Target, a peptidase A2 domain-containing protein from Actinomycetota: MAQPTRAPGQRRHVPGSALRRRGAGRGTHVKFSFLELPGQPLPLARPVVPVQVEDLQDAPQLCLVDTGSTHNRFGAWLARAVGIDLSEIEPVQIALGGGLTSAFHTRADLTIAGTRYDAPVTFCDPWPYAFHLLGQEGFLRYFRLEVCAAEFWLDLTPE

Starting design, a 77-residue minibinder: SEELNRAARIAKKIAEKSPRKDVEVIEENGWVRVKAGGRGQVALRPDGKYPSINPEEDEDEAIELAKKLIEKLREEQ

Structure prediction before any mutation:
């Protein structure tokens, strides 16, 4: 097994740009470089992936990979942008970002790393972030995740 | 960079047409942000990718601003 956390040969300045596709094992995997998120107090690159929600192909959303979140959580503004009606959904109050938010549980098509699938999602209002969250239900159940924070990349393989 | 400077110029032109009084365009860590007050309404990369929206108020305005920014950034490529 290759050294997954850190190569002694230094950083080759190359995390995340090589896309590997394989038909063997669990299917094609995709590597992503960490990115700095806007509006954050620390200019630290974070493990993020682009996600297309529904048919919004020209505006994929940045989502933080958050293994501590039970669900995929999106700002409710995104539901409006893609035409998902939340008015008939009974919200659940949850704690988020140091406050309370109304969480609307539903489903949406997500396209992540070239794979489109129907997923449970949560839209939240108010939404305190300039990015969204990918959690356990609807994301980590569907992908094998490998993270090398020392080299600022993550790798997703569909399960 | 030239792409970031271009994107900021486009954002400033669009922001000048906003009815909001406290709109500011800043460049931050490779992002172009259009802020209202102390929080960003929209942020995106110079090529219009990955629009990030944080509209605590005026959601419709933030969505429309993002659409205009994306359109103009891609139109002038």
């Amino acid at each position: 097994m290759a050294q997954p956390t850190r190569a002694p040969g230094q950083r080759r300045h190359v995390p995340g740009s090589a896309l590997r596709r394989r038909g063997a094992g669990r299917g094609t995997h995709v590597k992503f470089s960490f990115l700095e998120l806007p509006g954050q107090p620390l200019p630290l690159a974070r493990p993020v992936v682009p996600v297309q929600v529904e048919d919004l192909q020209d505006a994929p959303q940045l989502c933080l990979v958050d293994t501590g979140s039970t669900h995929n959580r999106f700002g409710a503004w995104l539901a409006r942008a893609v035409g998902i009606d939340l008015s008939e959904i009974e919200p659940v109050q949850i704690a988020l970002g140091g406050g309370l938010t109304s969480a609307f549980h539903t489903r949406a098509d997500l396209t992540i790393a070239g794979t489109r699938y129907d997923a449970p999602v949560t839209f939240c209002d108010p939404w305190p972030y300039a990015f969204h969250l990918l959690g356990q239900e609807g994301f980590l159940r569907y992908f094998r995740l490998e993270v090398c924070a020392a080299e600022f990349w993550l790798d997703l393989t569909p399960e | 960079s030239e792409e970031l400077n271009r994107a900021a110029r486009i954002a400033k032109k669009i922001a000048e047409k906003s009815p909001r009084k406290d709109v500011e365009v800043i460049e931050e860590n490779g992002w172009v942000r259009v802020k209202a007050g102390g929080r960003g309404q929209v942020a995106l990369r110079p090529d219009g990718k990955y629009p990030s929206i944080n509209p605590e108020e005026d959601e419709d305005e933030a969505i429309e601003l993002a659409k205009k920014l994306i359109e103009k950034l891609r139109e002038e490529q």

The site was built largely from target loops, including Leu35 to Gly39, Leu56 to Pro60 and Pro128 to Ala130. Val48, Val49, Pro50 and Leu62 offered nonpolar surface on strands, and a helix presented Trp77, Arg80 and Ala81. The starting binder met this site mainly with its fourth strand, the loop before it and its second helix, while its Trp31 lay against target Pro38 and Leu62. All structures and binding outcomes here were computed, and no affinity was measured.

## Round 1: positions 28, 33, 52 and 54

The binder received E28K, R33F, S52D and N54M. Glu28 and Arg33 had only grazed the target, Ser52 had hydrogen-bonded to the backbone of target Ala130, and Asn54 had rested on target Tyr129 and Ala130. Predicted affinity fell sharply, and no reliable binding pose emerged. Placing a carboxylate against Ala130 may have been costly, though any of the mutations could have contributed.

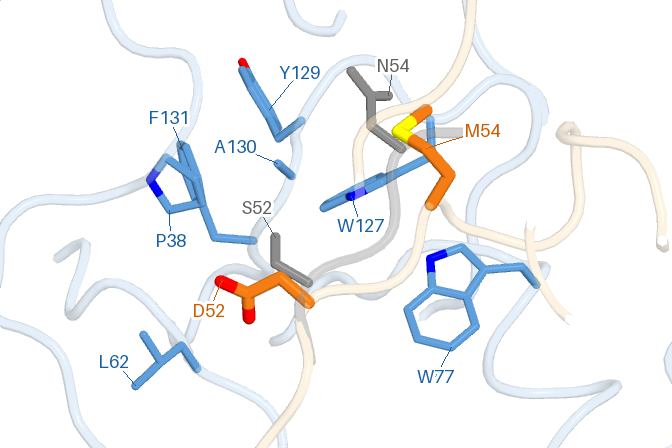
S52D and N54M overlaid on the earlier pose near target Tyr129 and Ala130, with old side chains gray, new ones orange and target residues blue. These views use one predicted model apiece and draw its polar contacts as dashes; the description keeps to bonds found in a majority of the models.

## Round 2: positions 28 and 59

E28M was paired with E59N. Binder Glu28 had brushed target Gly39, while Glu59 had lain on target Trp77 and formed a salt bridge with Arg80, close to the like-charged Asp125. The pair was predicted to be very damaging and left the complex uncertain. Asparagine, shorter and still polar, may have given up the salt bridge without covering the indole any better.

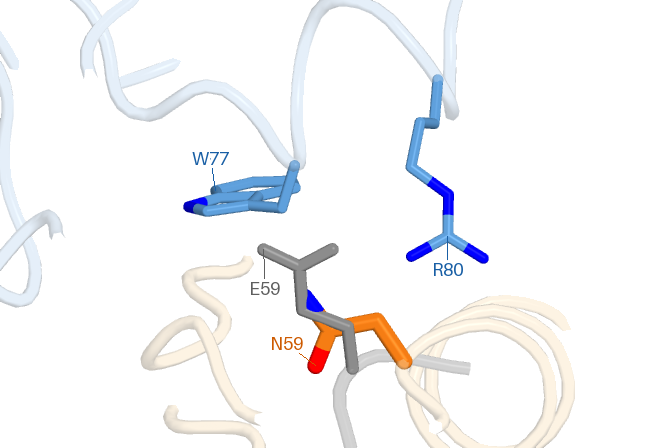
E59N beside target Trp77 and Arg80.

## Round 3: positions 33 and 74

R33A and R74K replaced two binder arginines. Arg33 had skimmed target Pro38 and Gly39, and Arg74 had donated a hydrogen bond to the backbone of target Asp58. A steep fall in predicted affinity followed, with no dependable pose. Lysine kept the charge but not the guanidinium geometry, although such peripheral contacts hardly explained the size of the loss.

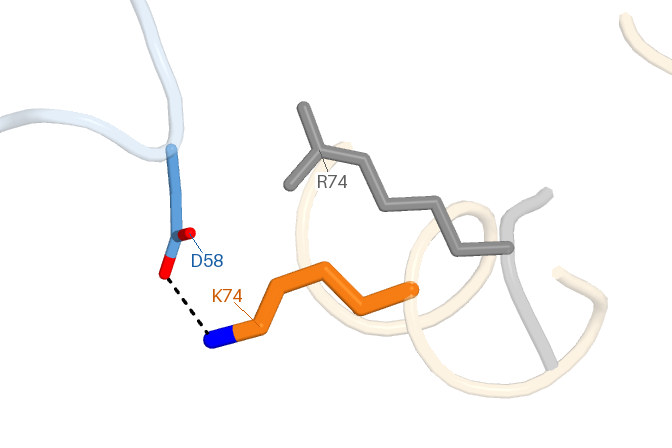
R74K beside target Asp58.

## Round 4: positions 33 and 70

R33F returned, now with I70M. Both old side chains had been marginal, Arg33 near target Pro38 and Gly39, and Ile70 near target Ala59. The variant was predicted to bind far more weakly and could not be placed with confidence. The contacts offered no explanation, but every replacement of Arg33 had accompanied a large loss, so it may have supported the binder's own sheet.

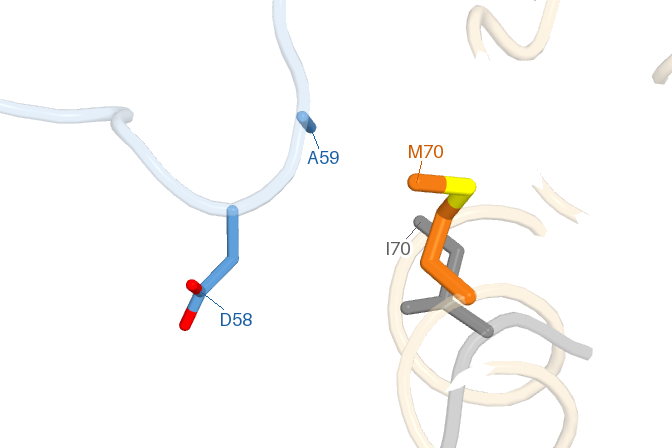
I70M beside target Asp58 and Ala59.

## Round 5: positions 51 and 52

P51V and S52A changed neighbors on the binder's fourth strand. Pro51 had touched target Ala59, and Ser52 had leaned on target Ala130 and hydrogen-bonded to its backbone. Predicted affinity rose greatly, making this the best design so far.

Val51 kept the Ala59 contact and formed main-chain hydrogen bonds with target Pro60 and Leu62. Ala52 gave up the serine's hydrogen bond and nestled against target Leu62 and Ala130. Binder Tyr50 left target Pro60, reached Val48 and Val49, and hydrogen-bonded to the Val48 backbone, while binder Asn54 lost touch with target Tyr129.

Proline lacks a backbone NH, whereas valine has one and favors strands, so the binder's edge probably paired more readily with the target. Alanine's methyl group plausibly suited its nonpolar neighbors. The two effects were not separated.

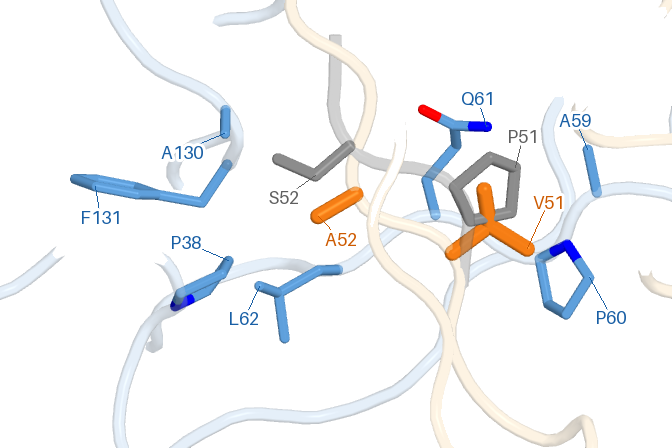
P51V and S52A among target Ala59, Pro60, Leu62 and Ala130.

## Round 6: positions 50, 59, 66 and 74

Y50I, E59V, A66Y and R74Y came together. Binder Tyr50 had spanned target Leu35, Val48, Val49, Pro50 and Leu62, and Glu59 had engaged target Trp77 and Arg80. Ala66 and Arg74 had been barely in reach of the target's Asp58 loop. The set was predicted to be severely damaging, and no trustworthy complex resulted. Isoleucine could supply neither the broad ring of Tyr50 nor its hydroxyl, making Y50I a reasonable suspect.

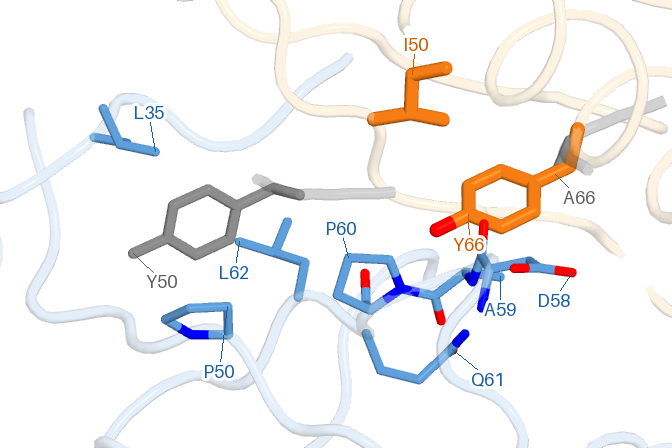
Y50I and A66Y overlaid on the earlier pose near target Leu35, Pro50, Asp58 and Leu62.

## Round 7: positions 41 and 70

Q41E was combined with I70H. Binder Gln41 had made no lasting target contact, and Ile70 had just grazed target Asp58. The pair was predicted to be advantageous, and both mutations were carried forward.

His70 settled against target Asp58 and Pro60 and hydrogen-bonded to the Asp58 backbone. Binder Val51 added side-chain contact with target Pro60 but lost its main-chain bond to Leu62, and binder Asn54 regained target Tyr129. A ring that could both pack and hydrogen-bond seemed well matched to this loop. Glu41 stayed off the interface, so His70 was the likelier contributor, though it was not tested alone.

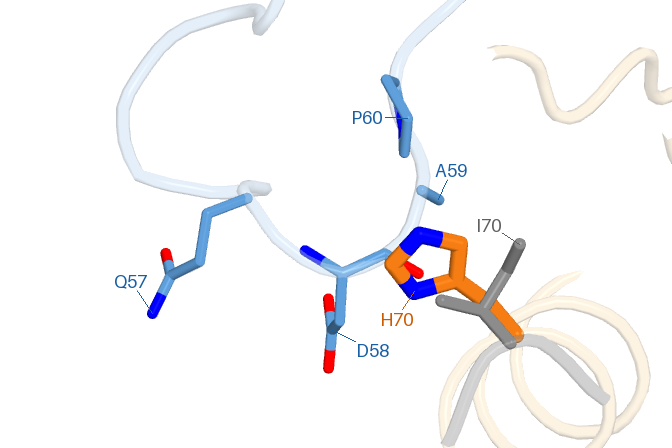
I70H beside target Gln57, Asp58, Ala59 and Pro60.

## Round 8: positions 52 and 55

A52D and P55V altered the fourth strand, where Ala52 had sat against target Leu62 and Ala130, and Pro55 against target Trp77. Predicted affinity dropped far below that of the best design so far, and the binding mode became unclear. As in round 1, aspartate at 52 would have brought charge into nonpolar surroundings. Losing the proline's rigidity may also have mattered.

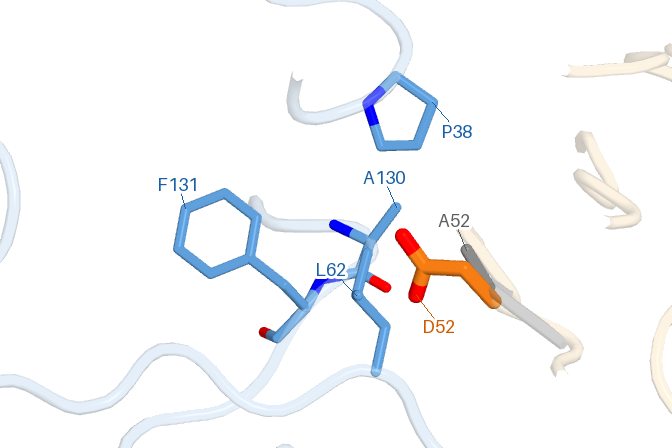
A52D overlaid on the earlier pose near target Leu62 and Ala130.

## Round 9: positions 54 and 59

N54H accompanied a second try of E59N. Binder Asn54 had contacted target Tyr129 and Ala130, and Glu59 had contacted target Trp77 and Arg80. The predicted loss of affinity was large.

His54 kept the same partners. Asn59 stayed on Trp77 and hydrogen-bonded to its backbone, but the Arg80 salt bridge disappeared. Farther away, binder Asn29 no longer packed on target Glu36, and Tyr50 lost its hydrogen bond to target Val48. The new bond apparently did not compensate for these scattered losses.

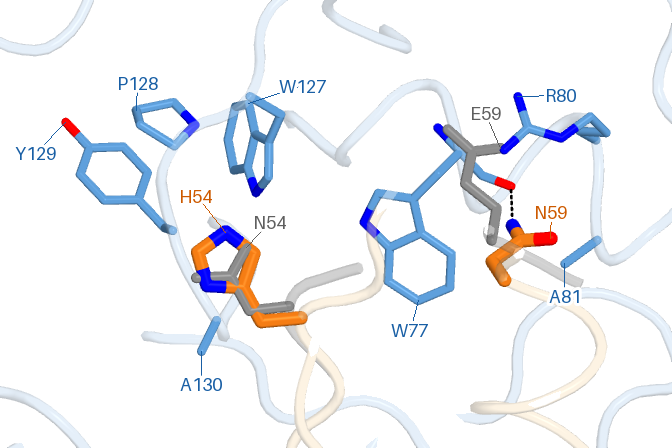
N54H and E59N near target Trp77, Arg80, Tyr129 and Ala130.

## Round 10: positions 54 and 66

The mutations were N54I and A66H. Binder Asn54 had lain along target Tyr129 and Ala130, while Ala66 had scarcely reached target Asp58. They were predicted to be highly damaging, with the binder's position left unresolved. Branched isoleucine may have fitted the loop poorly, or a ring at 66 may have crowded the helix face, as tyrosine might have in round 6.

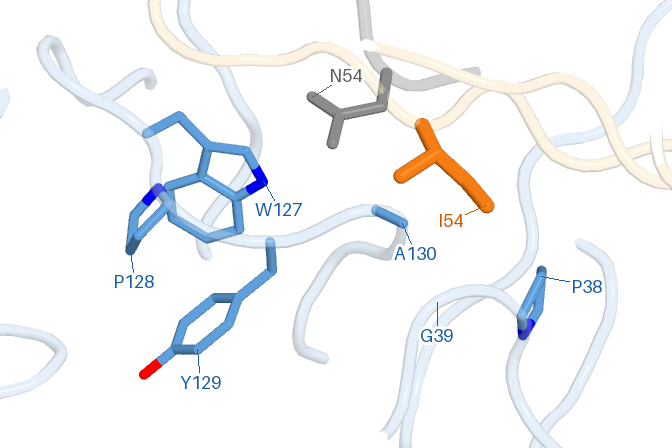
N54I beside target Pro128, Tyr129 and Ala130.

## Round 11: positions 49 and 52

K49E was joined by A52P. Binder Lys49 had lightly touched target Pro50 and Pro60, and Ala52 had packed against target Leu62 and Ala130. Predicted affinity plunged, and no convincing pose was found. Proline was the more suspect change, since it would have removed a backbone NH and constrained the strand next to its pairing with the target.

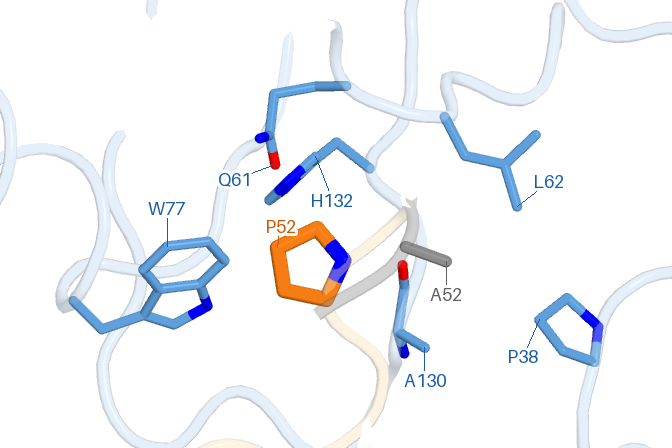
A52P overlaid on the earlier pose near target Gln61, Leu62 and Ala130.

## Round 12: positions 31 and 54

W31I and N54W were made together. Binder Trp31 had covered target Pro38 and Leu62 and hydrogen-bonded to the Glu36 backbone, while Asn54 had met target Tyr129 and Ala130. The prediction was for much weaker binding, without a well-defined complex. Isoleucine lacked both the indole's area and its NH, and a rigid, bulky ring at 54 may have been hard to accommodate.

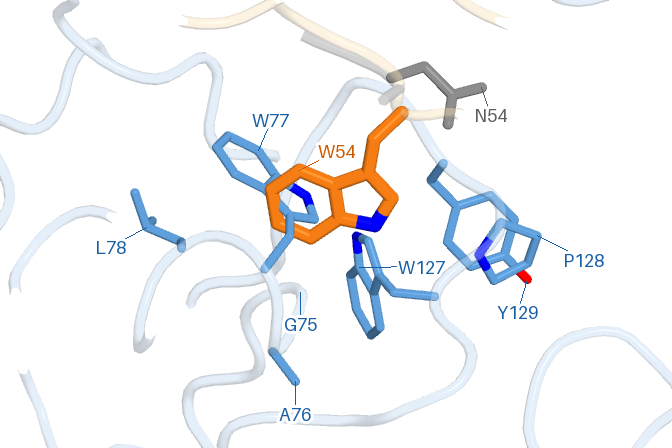
N54W overlaid on the earlier pose near target Trp77, Trp127, Pro128 and Tyr129.

## Round 13: positions 29 and 54

N29Y and N54D replaced two binder asparagines. Asn29 had touched and hydrogen-bonded to target Glu36, and Asn54 had rested on the target's Tyr129 loop. This combination was predicted to be strongly damaging, and its pose was unreliable. Tyrosine may have disrupted the Glu36 contact, while aspartate would have set a negative charge near the loop's backbone carbonyls.

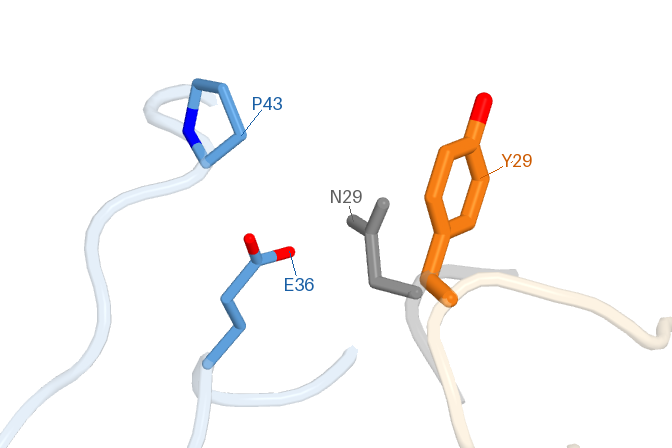
N29Y overlaid on the earlier pose near target Glu36 and Pro43.

## Round 14: positions 43, 45, 50 and 53

This round combined A43R, R45S, Y50F and I53L. Binder Ala43 had touched target Pro38, Arg45 had touched target Leu35, and Ile53 had touched target Trp77. Tyr50 had covered its nonpolar patch and hydrogen-bonded to the target's Val48 backbone. Predicted affinity fell heavily.

Arg43, Phe50 and Leu53 retained their packing partners, but Phe50 lacked the hydrogen bond and Ser45 lost Leu35. Binder Asn29 and Asn54 also let go of target Glu36 and Tyr129, respectively, although Arg74 gained a salt bridge with target Asp58. Together with round 6, this suggested a role for the tyrosine hydroxyl without isolating it.

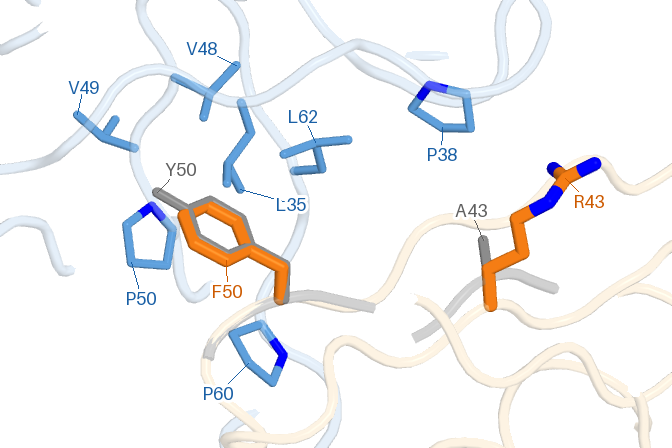
Y50F and A43R near target Leu35, Pro38, Val48, Pro50 and Leu62.

## Round 15: positions 67 and 70

K67Y and H70T changed the second helix. Both old residues had packed against target Asp58, and His70 had also bonded to its backbone and touched Pro60. The result was a large fall in predicted affinity.

Tyr67 spread over target Leu56, Asp58 and Ala59, and Thr70 kept the hydrogen bond but missed Pro60. Binder Val51 recovered its bond to target Leu62, Arg74 paired with target Asp58, and Asn54 lost target Tyr129. With so much gained, the contacts explained the result poorly, though losing the histidine ring or the positive charge near Asp58 may have counted.

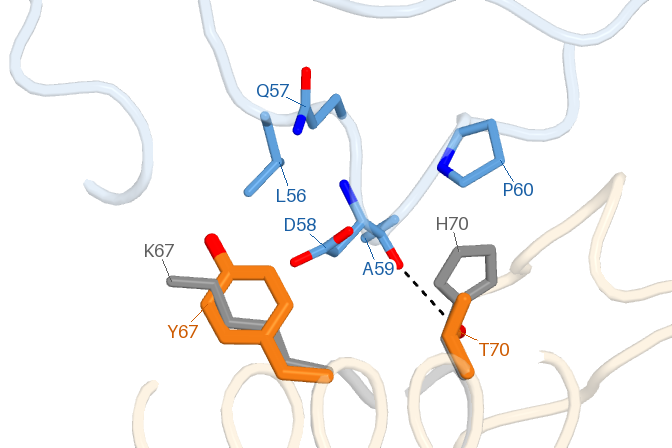
K67Y and H70T along target Leu56 to Pro60.

## Round 16: positions 52 and 59

A52G was tried with E59K. Binder Ala52 had fitted against target Leu62 and Ala130, and Glu59 had lain on target Trp77 while pairing with Arg80. Predicted binding weakened drastically, and the model gave no secure placement. Glycine probably loosened the strand as well as removing its methyl contact, and lysine would have faced a like charge in Arg80.

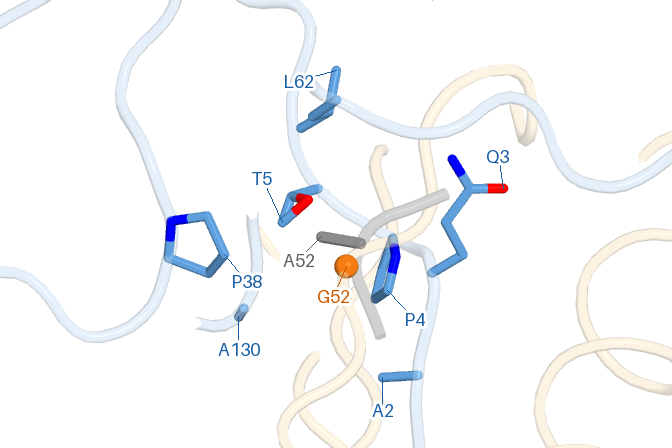
A52G near target Pro38, Leu62 and Ala130.

## Round 17: positions 49, 54, 59 and 63

The binder received K49E, N54R, E59V and I63V. Lys49 had grazed target Pro50 and Pro60, and Asn54 had touched target Tyr129 and Ala130. Glu59 had engaged target Trp77 and Arg80, and Ile63 had met target Trp77 and Ala81. Predicted affinity rose, and this became the best design so far.

Arg54 extended its contacts to target Pro128. Val59 and Val63 both lay against Trp77, with Val63 keeping Ala81, and Glu49 remained peripheral. The salt bridge to target Arg80 passed to binder Asp60, which had also made one in the starting design.

Arginine's long, flexible chain and positive tip may have suited the loop better than the other replacements at 54. Valine at 59 plausibly gave Trp77 a nonpolar neighbor while Asp60 satisfied the charge. No single mutation could be credited, but the presence of E59V and K49E here pointed toward their companions as the trouble in rounds 6 and 11.

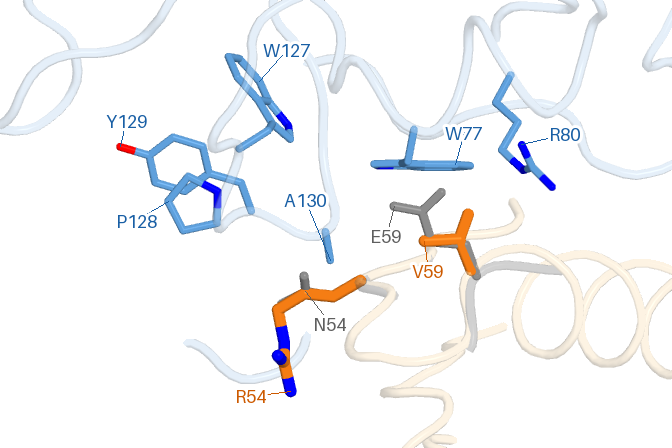
N54R and E59V near target Trp77, Arg80, Pro128, Tyr129 and Ala130.

## Round 18: positions 31 and 39

W31F was paired with R39K. Binder Trp31 had packed against target Pro38 and Leu62 and bonded to the Glu36 backbone, whereas Arg39 had no persistent target contact. These conservative mutations were predicted to be very damaging, and no credible pose remained. Like isoleucine earlier, phenylalanine was smaller and lacked the indole NH, making W31F the likelier cause.

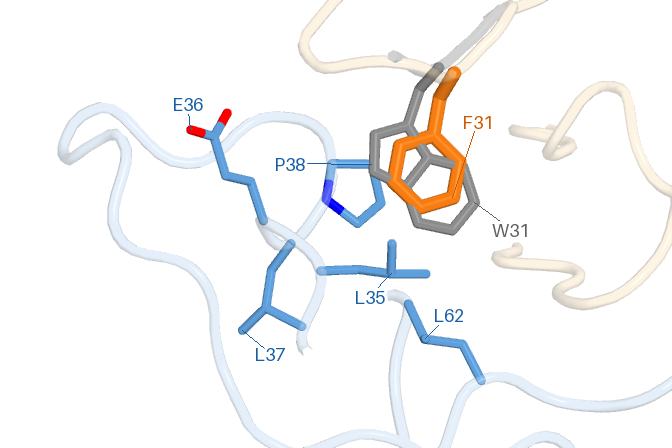
W31F overlaid on the earlier pose near target Glu36, Pro38 and Leu62.

## What the predictions favored

The best design overall came from round 17 and carried Q41E, K49E, P51V, S52A, N54R, E59V, I63V and I70H. Its interface was modelled with confidence, and its predicted affinity was far above that of the start.

Final design: SEELNRAARIAKKIAEKSPRKDVEVIEENGWVRVKAGGRGEVALRPDGEYVAIRPEEDVDEAVELAKKLHEKLREEQ

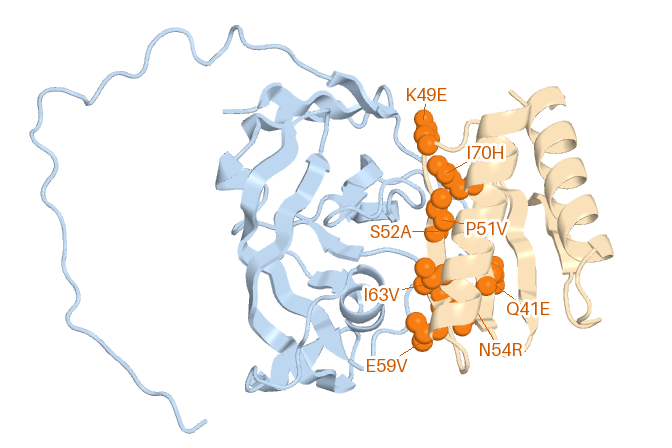
The whole final complex, with the target pale blue, the binder pale orange and side chains that differ from the start as orange spheres.

At the center, the predictions favored a binder strand that could pair with the target backbone around Pro60, with valine at 51 and a small nonpolar alanine at 52 against target Leu62 and Ala130. Nearby, they favored aromatics that also hydrogen-bond: binder Trp31 on target Pro38 and the Glu36 backbone, Tyr50 on the Val48 patch, and His70 on Asp58 and Pro60. Target Trp77 was best served by nonpolar binder residues at 53, 55, 59 and 63, with Asp60 pairing with target Arg80 and Arg54 lying along target Pro128 to Ala130.

The predictions argued against aspartate, proline or glycine at binder position 52, asparagine or lysine at 59, rings at 66, and replacing Trp31, Arg33 or Tyr50. At 54, arginine was the only replacement found in an improved design. Because every round combined mutations, these preferences remained inferences about individual positions.